User: A binder for this site on riboflavin kinase from Ignisphaera aggregans has to cover greasy side chains while satisfying the charges and exposed loop backbone among them. The starting design is a two-helix minibinder.

Target: MVYGVCVVDRCISLRGRVFSGIGEGRIYVSLYKDVIRRVLGIEPYPGTLNIALDNTYIDIAARLFKSKPHFVIEAPAPSLAKGFVWKAYIDGVNCFIVRPSITVYSFDVVEVISDVMLRDCLGLVDGSTVIVKVPLDVNDRC

Starting binder: DLRAASQALYDVQEDVLYELMDARANGGDPERIEELQEEAEAINQVLDVLIPEWRKRMREEFLRQ

The two are predicted to dock like this:
Amino acid sequence: MVYGVCVVDRCISLRGRVFSGIGEGRIYVSLYKDVIRRVLGIEPYPGTLNIALDNTYIDIAARLFKSKPHFVIEAPAPSLAKGFVWKAYIDGVNCFIVRPSITVYSFDVVEVISDVMLRDCLGLVDGSTVIVKVPLDVNDRC
Amino acid sequence: DLRAASQALYDVQEDVLYELMDARANGGDPERIEELQEEAEAINQVLDVLIPEWRKRMREEFLRQ
């Protein structure tokens, strides 16, 4: 029991700008839909919110992505990778950062899934600045 | 159009993966299974080039570096 402790921010913040991919998010979310539902407990919107991180946040993201993920989602087919997942929040909206376990991608992009269409829910367009908050403890809120 | 060309590639990937999973589950021809695995890996190799290149382009447009 912790007595007298003030509430402190236990979240990592990642800032960047929204951009549109070339359709990869819709396809991969659809292929992983059942394992996402089973492990993360959501019916995913078929797409990803893609965020190009500001330069000063790339090292922070790299440390996060090299750490133990909050969840692991299994590959649904032999040629696909396991997914590493972190619980996250954008303006208080629940979401998840997803990343393939194979490290062909640089740490300067964050891909986010949710059970809602985040662009519409948050009024985002390409170029919008967003802050993705990741709790250090999966049970905390940001 | 890069998006249209990418959609065609994703449609092929989806077809290959579903046929592969069906063939493995139902005792399909081993030679066909090997062909499908090779096709799936080849598609992944193309995507492993296209997606990072697109992301680099988008970053350059937004960060003006």

How does it sit?

Expert: All structures and binding effects here are computed predictions, not experimental findings. The binder's first helix runs past the target's Ile22, Ile27, Leu31 and Pro78, and its second past the target's Phe19, Tyr105 and Asp108. Each round substitutes binder residues in the baseline, the best design so far.

User: Round 1 is Ser6Tyr + Leu17Glu + Leu20Ile + Trp54Phe. On the target, Ser6 touches Ile22, Leu17 touches Leu31 and Leu80, Leu20 touches Pro78, and Trp54 lies against Gly21 and Ile22, hydrogen-bonding to Ser20's backbone. Would this hurt binding?

Expert: Yes, it's predicted to hurt badly, and no reliable bound structure emerges. Placing a charge between the target's leucines is a plausible cause, though nothing isolates it.

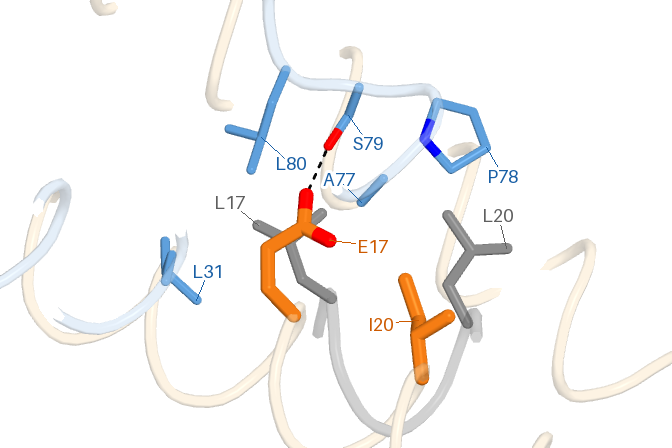
Leu17Glu and Leu20Ile near target Leu31, Pro78 and Leu80, with old side chains gray, new ones orange and target residues blue. Dashes in these pictures mark polar contacts in a single prediction; the description keeps to bonds found in a majority of the models.

User: Round 2 is Met21Leu + Asp48Asn + Arg55Ser + Leu63Met. Met21 contacts target Pro76 and Ala77, Asp48 meets target Val104, and Leu63 grazes target Asn55. Arg55 lies on target Phe19 and Val109, forming salt bridges with Glu24 and Glu111. Which way does affinity shift?

Expert: Downward; predicted affinity drops sharply, and the binder's placement becomes uncertain. Serine has neither arginine's reach nor its charge, which may explain part of the loss.

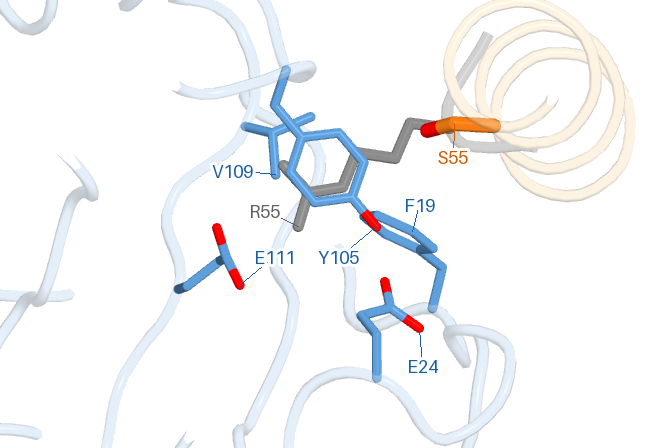
Arg55Ser with target Phe19, Glu24, Val109 and Glu111.

User: Round 3 is Arg24Lys + Asn44Arg + Glu53Pro + Leu63Arg. Arg24 rests on target Pro78, Asn44 hydrogen-bonds to target Ser79's backbone, Glu53 has no lasting contact, and Leu63 grazes target Asn55. Is affinity expected to increase?

Expert: No; a decrease is expected, with no dependable pose. Proline lacks the backbone NH a helix needs, so it may distort the second helix, although the other substitutions could contribute.

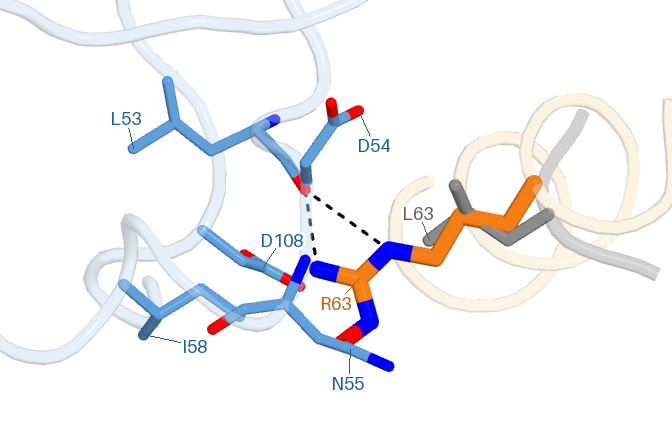
Leu63Arg beside target Asp54, Asn55 and Ile58.

User: Round 4 is Arg55Ile alone, replacing the arginine that pairs with the target's glutamates. Would it weaken binding?

Expert: Yes, a large loss is predicted, and the complex is no longer modelled convincingly. Isoleucine offers grease for the target's Phe19 and Val109 but presumably leaves the nearby carboxylates without a partner.

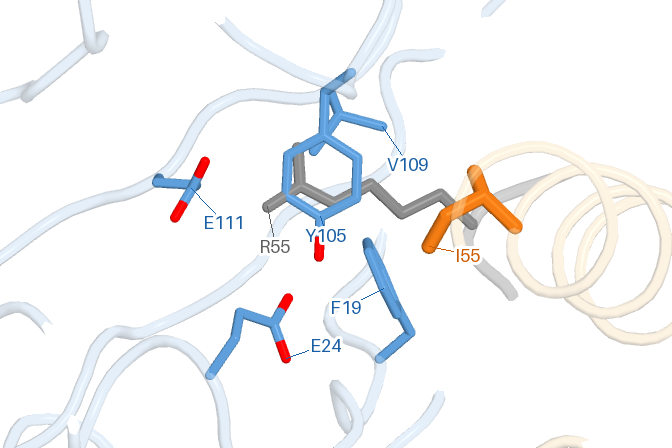
Arg55Ile among target Phe19, Glu24, Val109 and Glu111.

User: Round 5 is Arg3Ala + Leu17Phe + Gln65Asn. Arg3 hydrogen-bonds to target Gly21's backbone, Leu17 sits against target Leu31 and Leu80, and Gln65 has no stable partner. Which direction do you predict?

Expert: Downward; affinity likely drops, and the pose is unresolved. Alanine's side chain cannot hydrogen-bond and phenylalanine may crowd the leucines, but these effects cannot be separated.

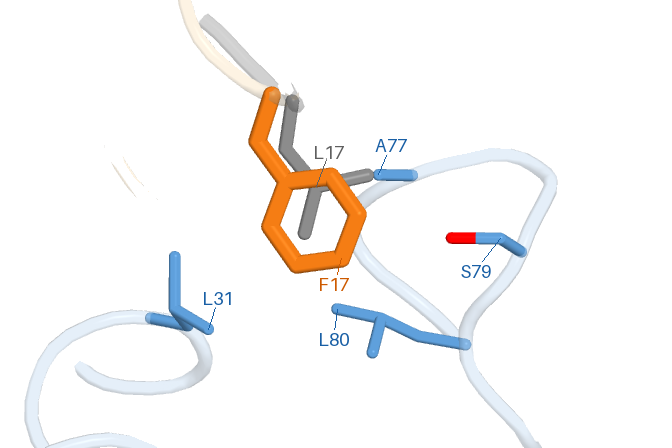
Leu17Phe near target Leu31 and Leu80, with the variant laid onto the earlier design's pose.

User: Round 6 is Arg55Gln, again at the arginine facing target Glu24 and Glu111. Should affinity increase?

Expert: No; a decrease is expected, milder than with isoleucine, though still without a trustworthy pose. Glutamine can donate hydrogen bonds but is neutral and shorter, suggesting this position needs charge and length together.

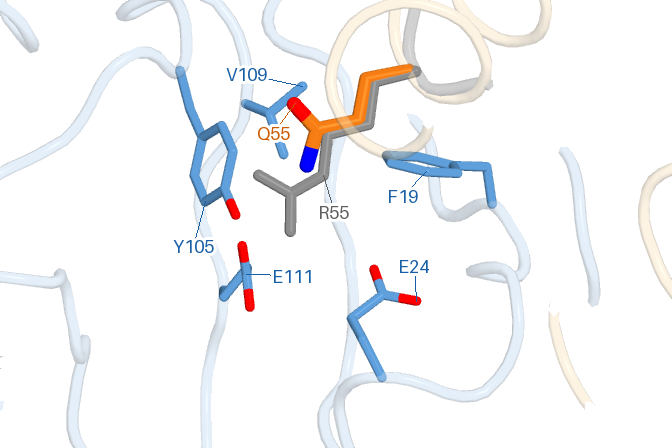
Arg55Gln with target Phe19, Glu24, Val109 and Glu111.

User: Round 7 is Tyr18His. The tyrosine only brushes target Leu31. Would this hurt how the binder sticks?

Expert: No, it's predicted to help, and becomes the baseline. His18 settles against target Leu31, perhaps because the smaller ring fits more easily. Binder Glu14 gains a salt bridge to target Arg26, and binder Trp54 reaches target Phe19 while losing its hydrogen bond. The binder's Ser6 and Leu20 loosen their contacts.

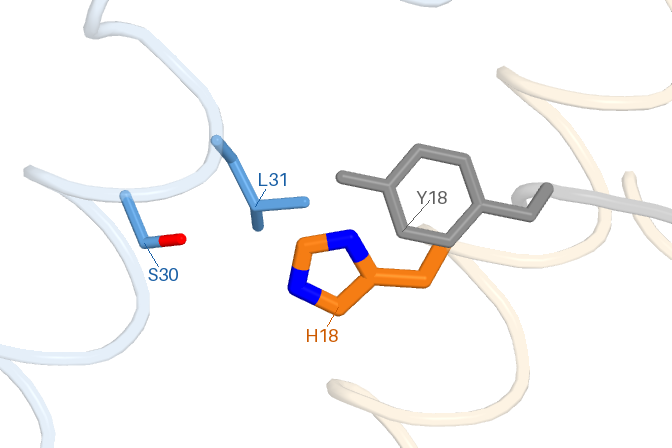
Tyr18His beside target Ser30 and Leu31.

User: Round 8 is Glu41Asn + Asp48Met + Phe62Gln. On the target, Glu41 skims Ser79, Asp48 touches Val104, and Phe62 now covers Arg17, Phe19 and Ala52. Where does affinity go?

Expert: Downward, steeply, in the prediction, and no clear binding mode remains. A polar amide probably covers the target's Phe19 poorly, though it is not tested alone.

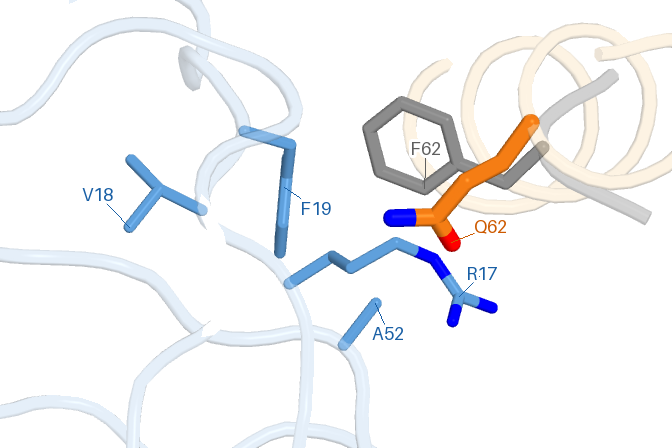
Phe62Gln with target Arg17, Phe19 and Ala52.

User: Round 9 is Arg3Glu + Glu14Gln + Glu41Gln. Arg3 binds target Gly21's backbone and touches Ile22, Glu14 pairs with target Arg26 and touches Ile27, and Glu41 skims target Ser79. Is an increase expected?

Expert: No; a large decrease is expected, with the binder's position in doubt. Glutamate cannot donate arginine's hydrogen bond, and glutamine cannot form a salt bridge; either could matter.

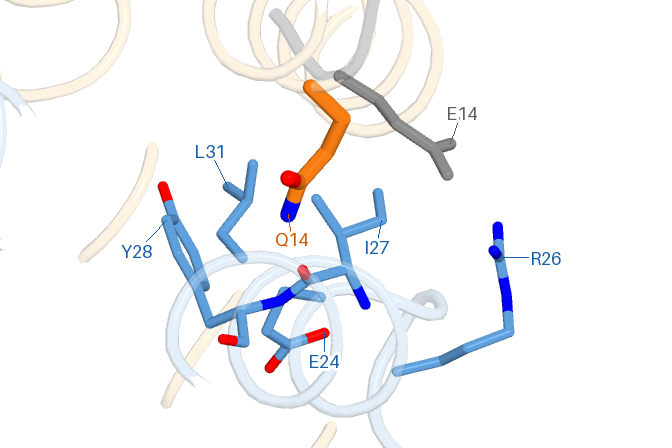
Glu14Gln near target Arg26 and Ile27, with the variant laid onto the earlier design's pose.

User: Round 10 is Gln7His + Leu20Phe + Met21Phe. Gln7 touches target Ile22 and hydrogen-bonds to its backbone, Leu20 lightly meets the target's Pro78 loop, and Met21 now leans on target Leu31. Would binding suffer?

Expert: Yes, it's predicted to suffer greatly, leaving no credible pose. Adjacent rigid rings may be too bulky beside that loop, and histidine may miss glutamine's hydrogen bond.

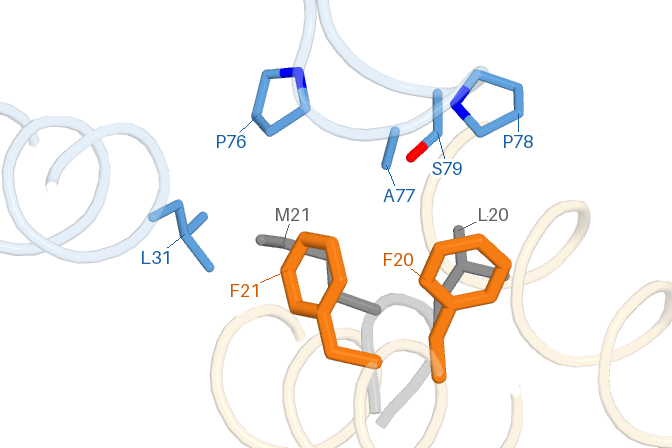
Met21Phe and Leu20Phe near target Leu31, Pro76, Ala77 and Pro78.

User: Round 11 is Gln13Tyr, at a residue with no consistent target contact. Predict the direction.

Expert: Downward; affinity likely drops. Tyr13 hardly reaches target Tyr28, which loses its contact with binder Tyr10. The binder's Gln37 and Asn44 also let go of target Pro78 and Ser79. Despite gains at binder Arg3 and Ile51, the ring seems to disturb more than it adds.

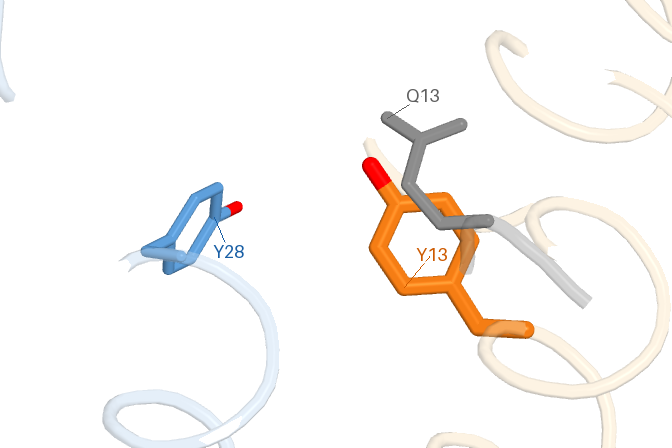
Gln13Tyr beside target Tyr28.

User: Round 12 is Gln7Arg + Glu14Leu + Arg59Tyr + Phe62Trp. On the target, Gln7 holds Ile22, Glu14 pairs with Arg26, and Phe62 covers Arg17, Phe19 and Ala52. Arg59 forms a salt bridge with target Asp108 and hydrogen-bonds to Asn55 and the backbones of Leu53 and Asp108. Should affinity rise?

Expert: No; a steep fall is expected, and no pose is convincing. Tyrosine is unlikely to reproduce arginine's polar network, though the other changes cloud the attribution.

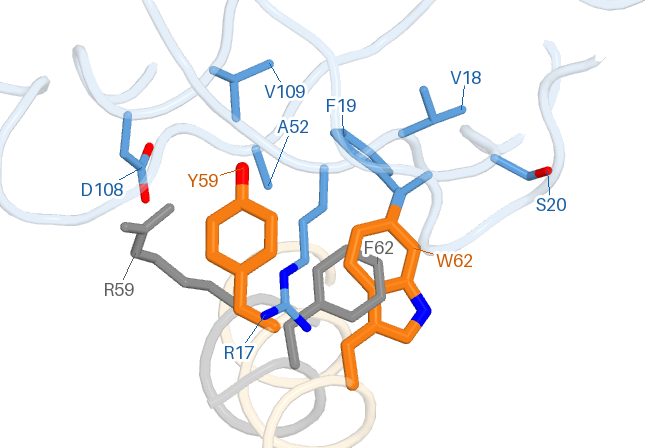
Arg59Tyr and Phe62Trp with target Arg17, Phe19, Ala52 and Asp108.

User: Round 13 is Ser6Leu + Glu14Asp + Leu63Phe. On the target, Ser6 now just brushes Ile22, Glu14 meets Arg26 and Ile27, and Leu63 grazes Arg17 and Asn55. Would these hurt?

Expert: No, they should help, by the prediction, and all carry forward. Leu6 packs against target Ile22 and Phe63 against target Arg17 and Ala52, while binder Gln13 gains a hydrogen bond to target Tyr28. Asp14 keeps target Ile27 but loses the salt bridge, and binder Arg55 parts from target Glu24. The added nonpolar coverage plausibly outweighs those losses.

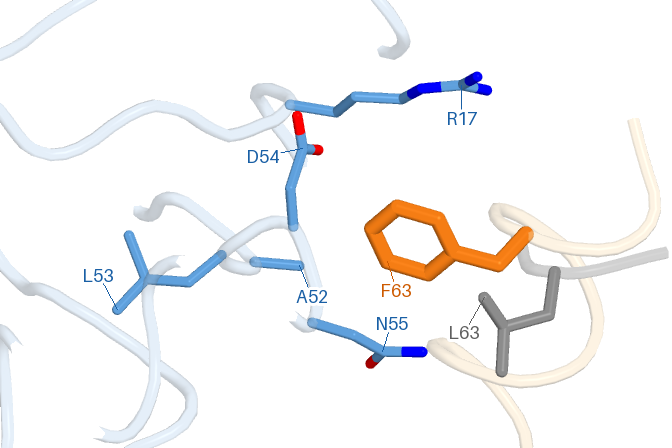
Leu63Phe with target Arg17, Ala52 and Asn55.

User: Round 14 is Leu6Val + Gln13Trp + Asn44His. Leu6 touches target Ile22, Gln13 binds target Tyr28, and Asn44 hydrogen-bonds to target Ser79's backbone. Which way does affinity move?

Expert: Downward; a large drop is predicted. Val6 keeps its contact, Trp13 spreads across target Ile27, Tyr28, Leu31 and Leu80, and binder Arg55 regains target Glu24. The hydrogen bonds at binder positions 13 and 44 disappear, but the contacts do not readily explain so large a loss.

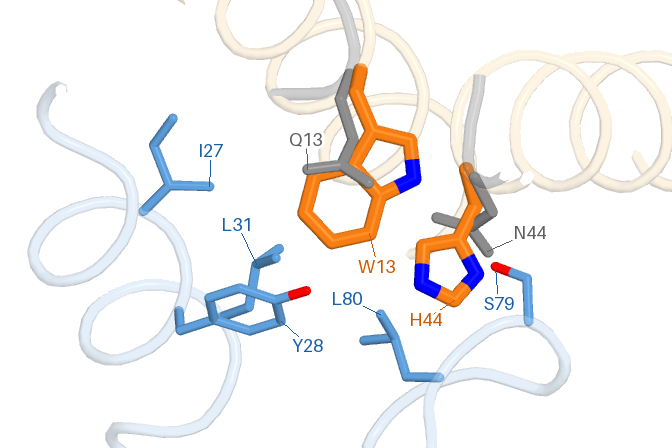
Gln13Trp and Asn44His near target Ile27, Tyr28, Leu31, Ser79 and Leu80.

User: Round 15 is Arg3Leu + His18Val + Arg59His + Phe63Ile. On the target, Arg3 binds Gly21's backbone, His18 touches Leu31, Arg59 engages Leu53, Asn55 and Asp108, and Phe63 covers Arg17 and Ala52. Is higher affinity expected?

Expert: No; much lower affinity is expected, and the binder adopts a different pose. Leu3, Val18 and His59 only graze new partners, and Ile63 finds none. Removing anchors from both helices probably undermines the original orientation.

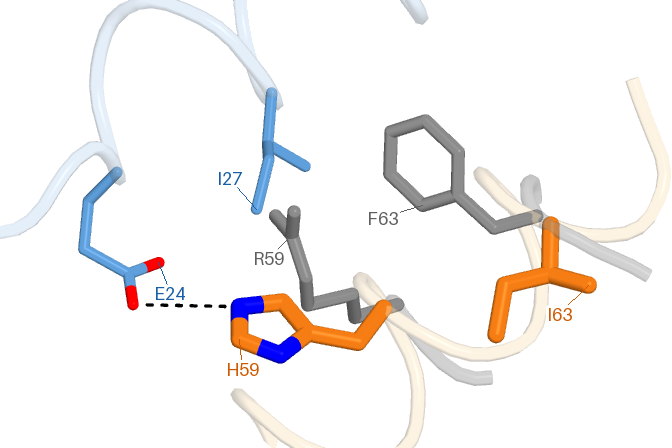
Arg59His and Phe63Ile with target Glu24 and Ile27, the old binder laid onto the new pose.

User: Round 16 is Gln13Glu + Arg59Leu + Phe62Tyr. Gln13 binds target Tyr28, Arg59 holds the network around target Asp108, and Phe62 lies on target Arg17, Val18 and Phe19. Would this hurt?

Expert: Yes, it's predicted to hurt severely. Glu13 preserves its hydrogen bond, but Leu59 merely touches target Ala52, and Tyr62 shifts to target Asp126 and Gly127, hydrogen-bonding to the latter's backbone. Losing the arginine network and some coverage of target Phe19 are both likely costs.

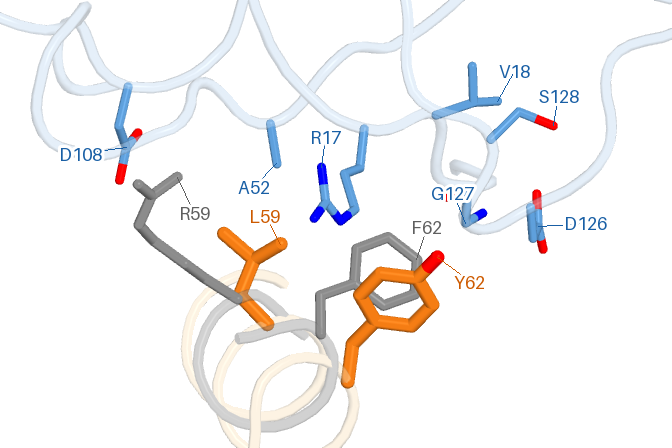
Phe62Tyr and Arg59Leu with target Arg17, Ala52, Asp108, Asp126 and Gly127.

User: Round 17 is Met21Lys. The methionine nestles against target Leu31, Pro76 and Ala77. What direction do you predict?

Expert: Downward; affinity likely drops. Lys21 makes no lasting contact. Although similarly long and flexible, lysine has a charged tip that presumably favors water over this nonpolar patch.

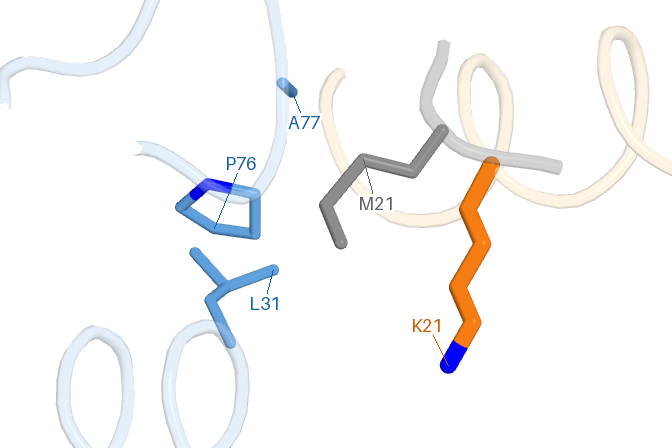
Met21Lys beside target Leu31, Pro76 and Ala77.

User: Round 18 is Arg24Glu + Ile51Val + Trp54Phe + Phe62Leu. On the target, Arg24 touches Pro78, Ile51 touches Tyr105, Trp54 covers Phe19, Gly21 and Ile22, and Phe62 covers Arg17, Val18 and Phe19. Is affinity expected to increase?

Expert: Yes, an increase is expected, making this the baseline. Binder Glu24 and Val51 keep their partners, Phe54 retains target Gly21 and Ile22, and Leu62 retains target Phe19 and a backbone hydrogen bond to Arg17. The binder's Leu17 and Leu20 gain target Tyr28 and Ser79, while its Gln13 and Asn44 lose their hydrogen bonds. Smaller side chains may let the helices seat better, though no single substitution can be credited.

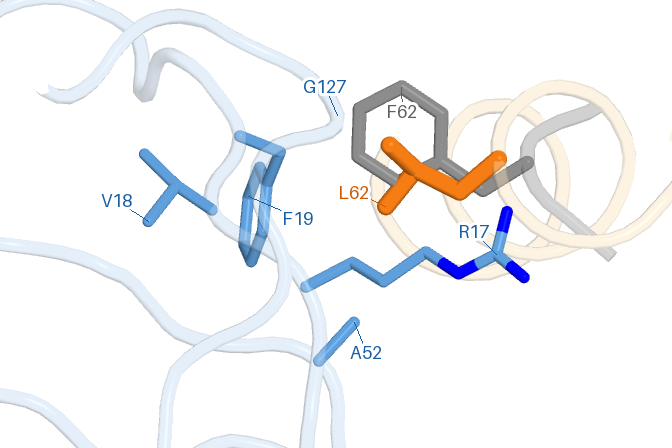
Phe62Leu with target Arg17, Val18 and Phe19.

User: Round 19 is Arg3Glu + Phe54Asp + Arg55Ser + Leu62Met. On the target, Arg3 binds the Ser20 and Gly21 backbone, Phe54 covers Gly21 and Ile22, Arg55 meets Val109 and Glu111, and Leu62 touches Arg17 and Phe19. Would this hurt?

Expert: Yes, it's predicted to hurt heavily, with no reliable complex. Trading arginines and a ring for acids and serine probably sacrifices both polar anchoring and packing. The baseline stands.

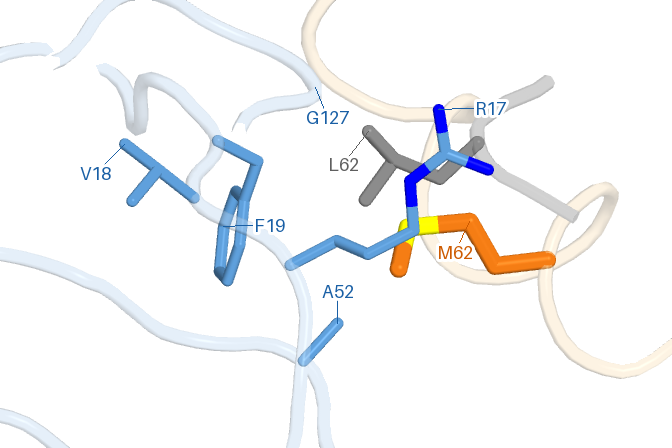
Leu62Met with target Arg17, Val18 and Phe19.

User: Which design is best overall, and what does this target want?

Expert: The round 18 design, which has a confidently modelled interface and is predicted to bind far better than the start. It carries Ser6Leu + Glu14Asp + Tyr18His + Arg24Glu + Ile51Val + Trp54Phe + Phe62Leu + Leu63Phe.

Final binder: DLRAALQALYDVQDDVLHELMDAEANGGDPERIEELQEEAEAINQVLDVLVPEFRKRMREELFRQ

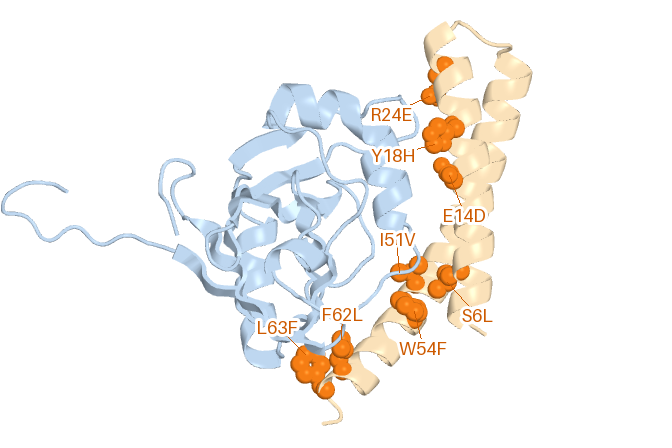
The final complex, with the target pale blue, the binder pale orange and side chains that differ from the start as orange spheres.

The predictions favor arginines as polar anchors: binder Arg55 by target Glu111, Arg59 by target Asp108 and the neighboring backbone, and Arg3 by the target's Ser20 and Gly21 backbone. Only Arg55 is tested alone, but every variant replacing any of them fares worse.

Around these, they favor well-fitting, mostly nonpolar side chains. The binder's Leu6, Tyr10 and Phe54 surround target Ile22. Its Leu17, His18 and Met21 cover the patch of target Leu31, Pro76, Ala77 and Leu80. Its Met58 and Leu62 cover target Phe19, Phe63 lies on target Arg17 and Ala52, and Val51 and Pro52 meet target Tyr105.

They disfavor lysine at binder position 21 and tyrosine at 13. With less certainty, since these come in combinations, they also argue against acids at binder positions 17 and 54, polar side chains at 62, and extra bulk beside the target's Pro78 loop.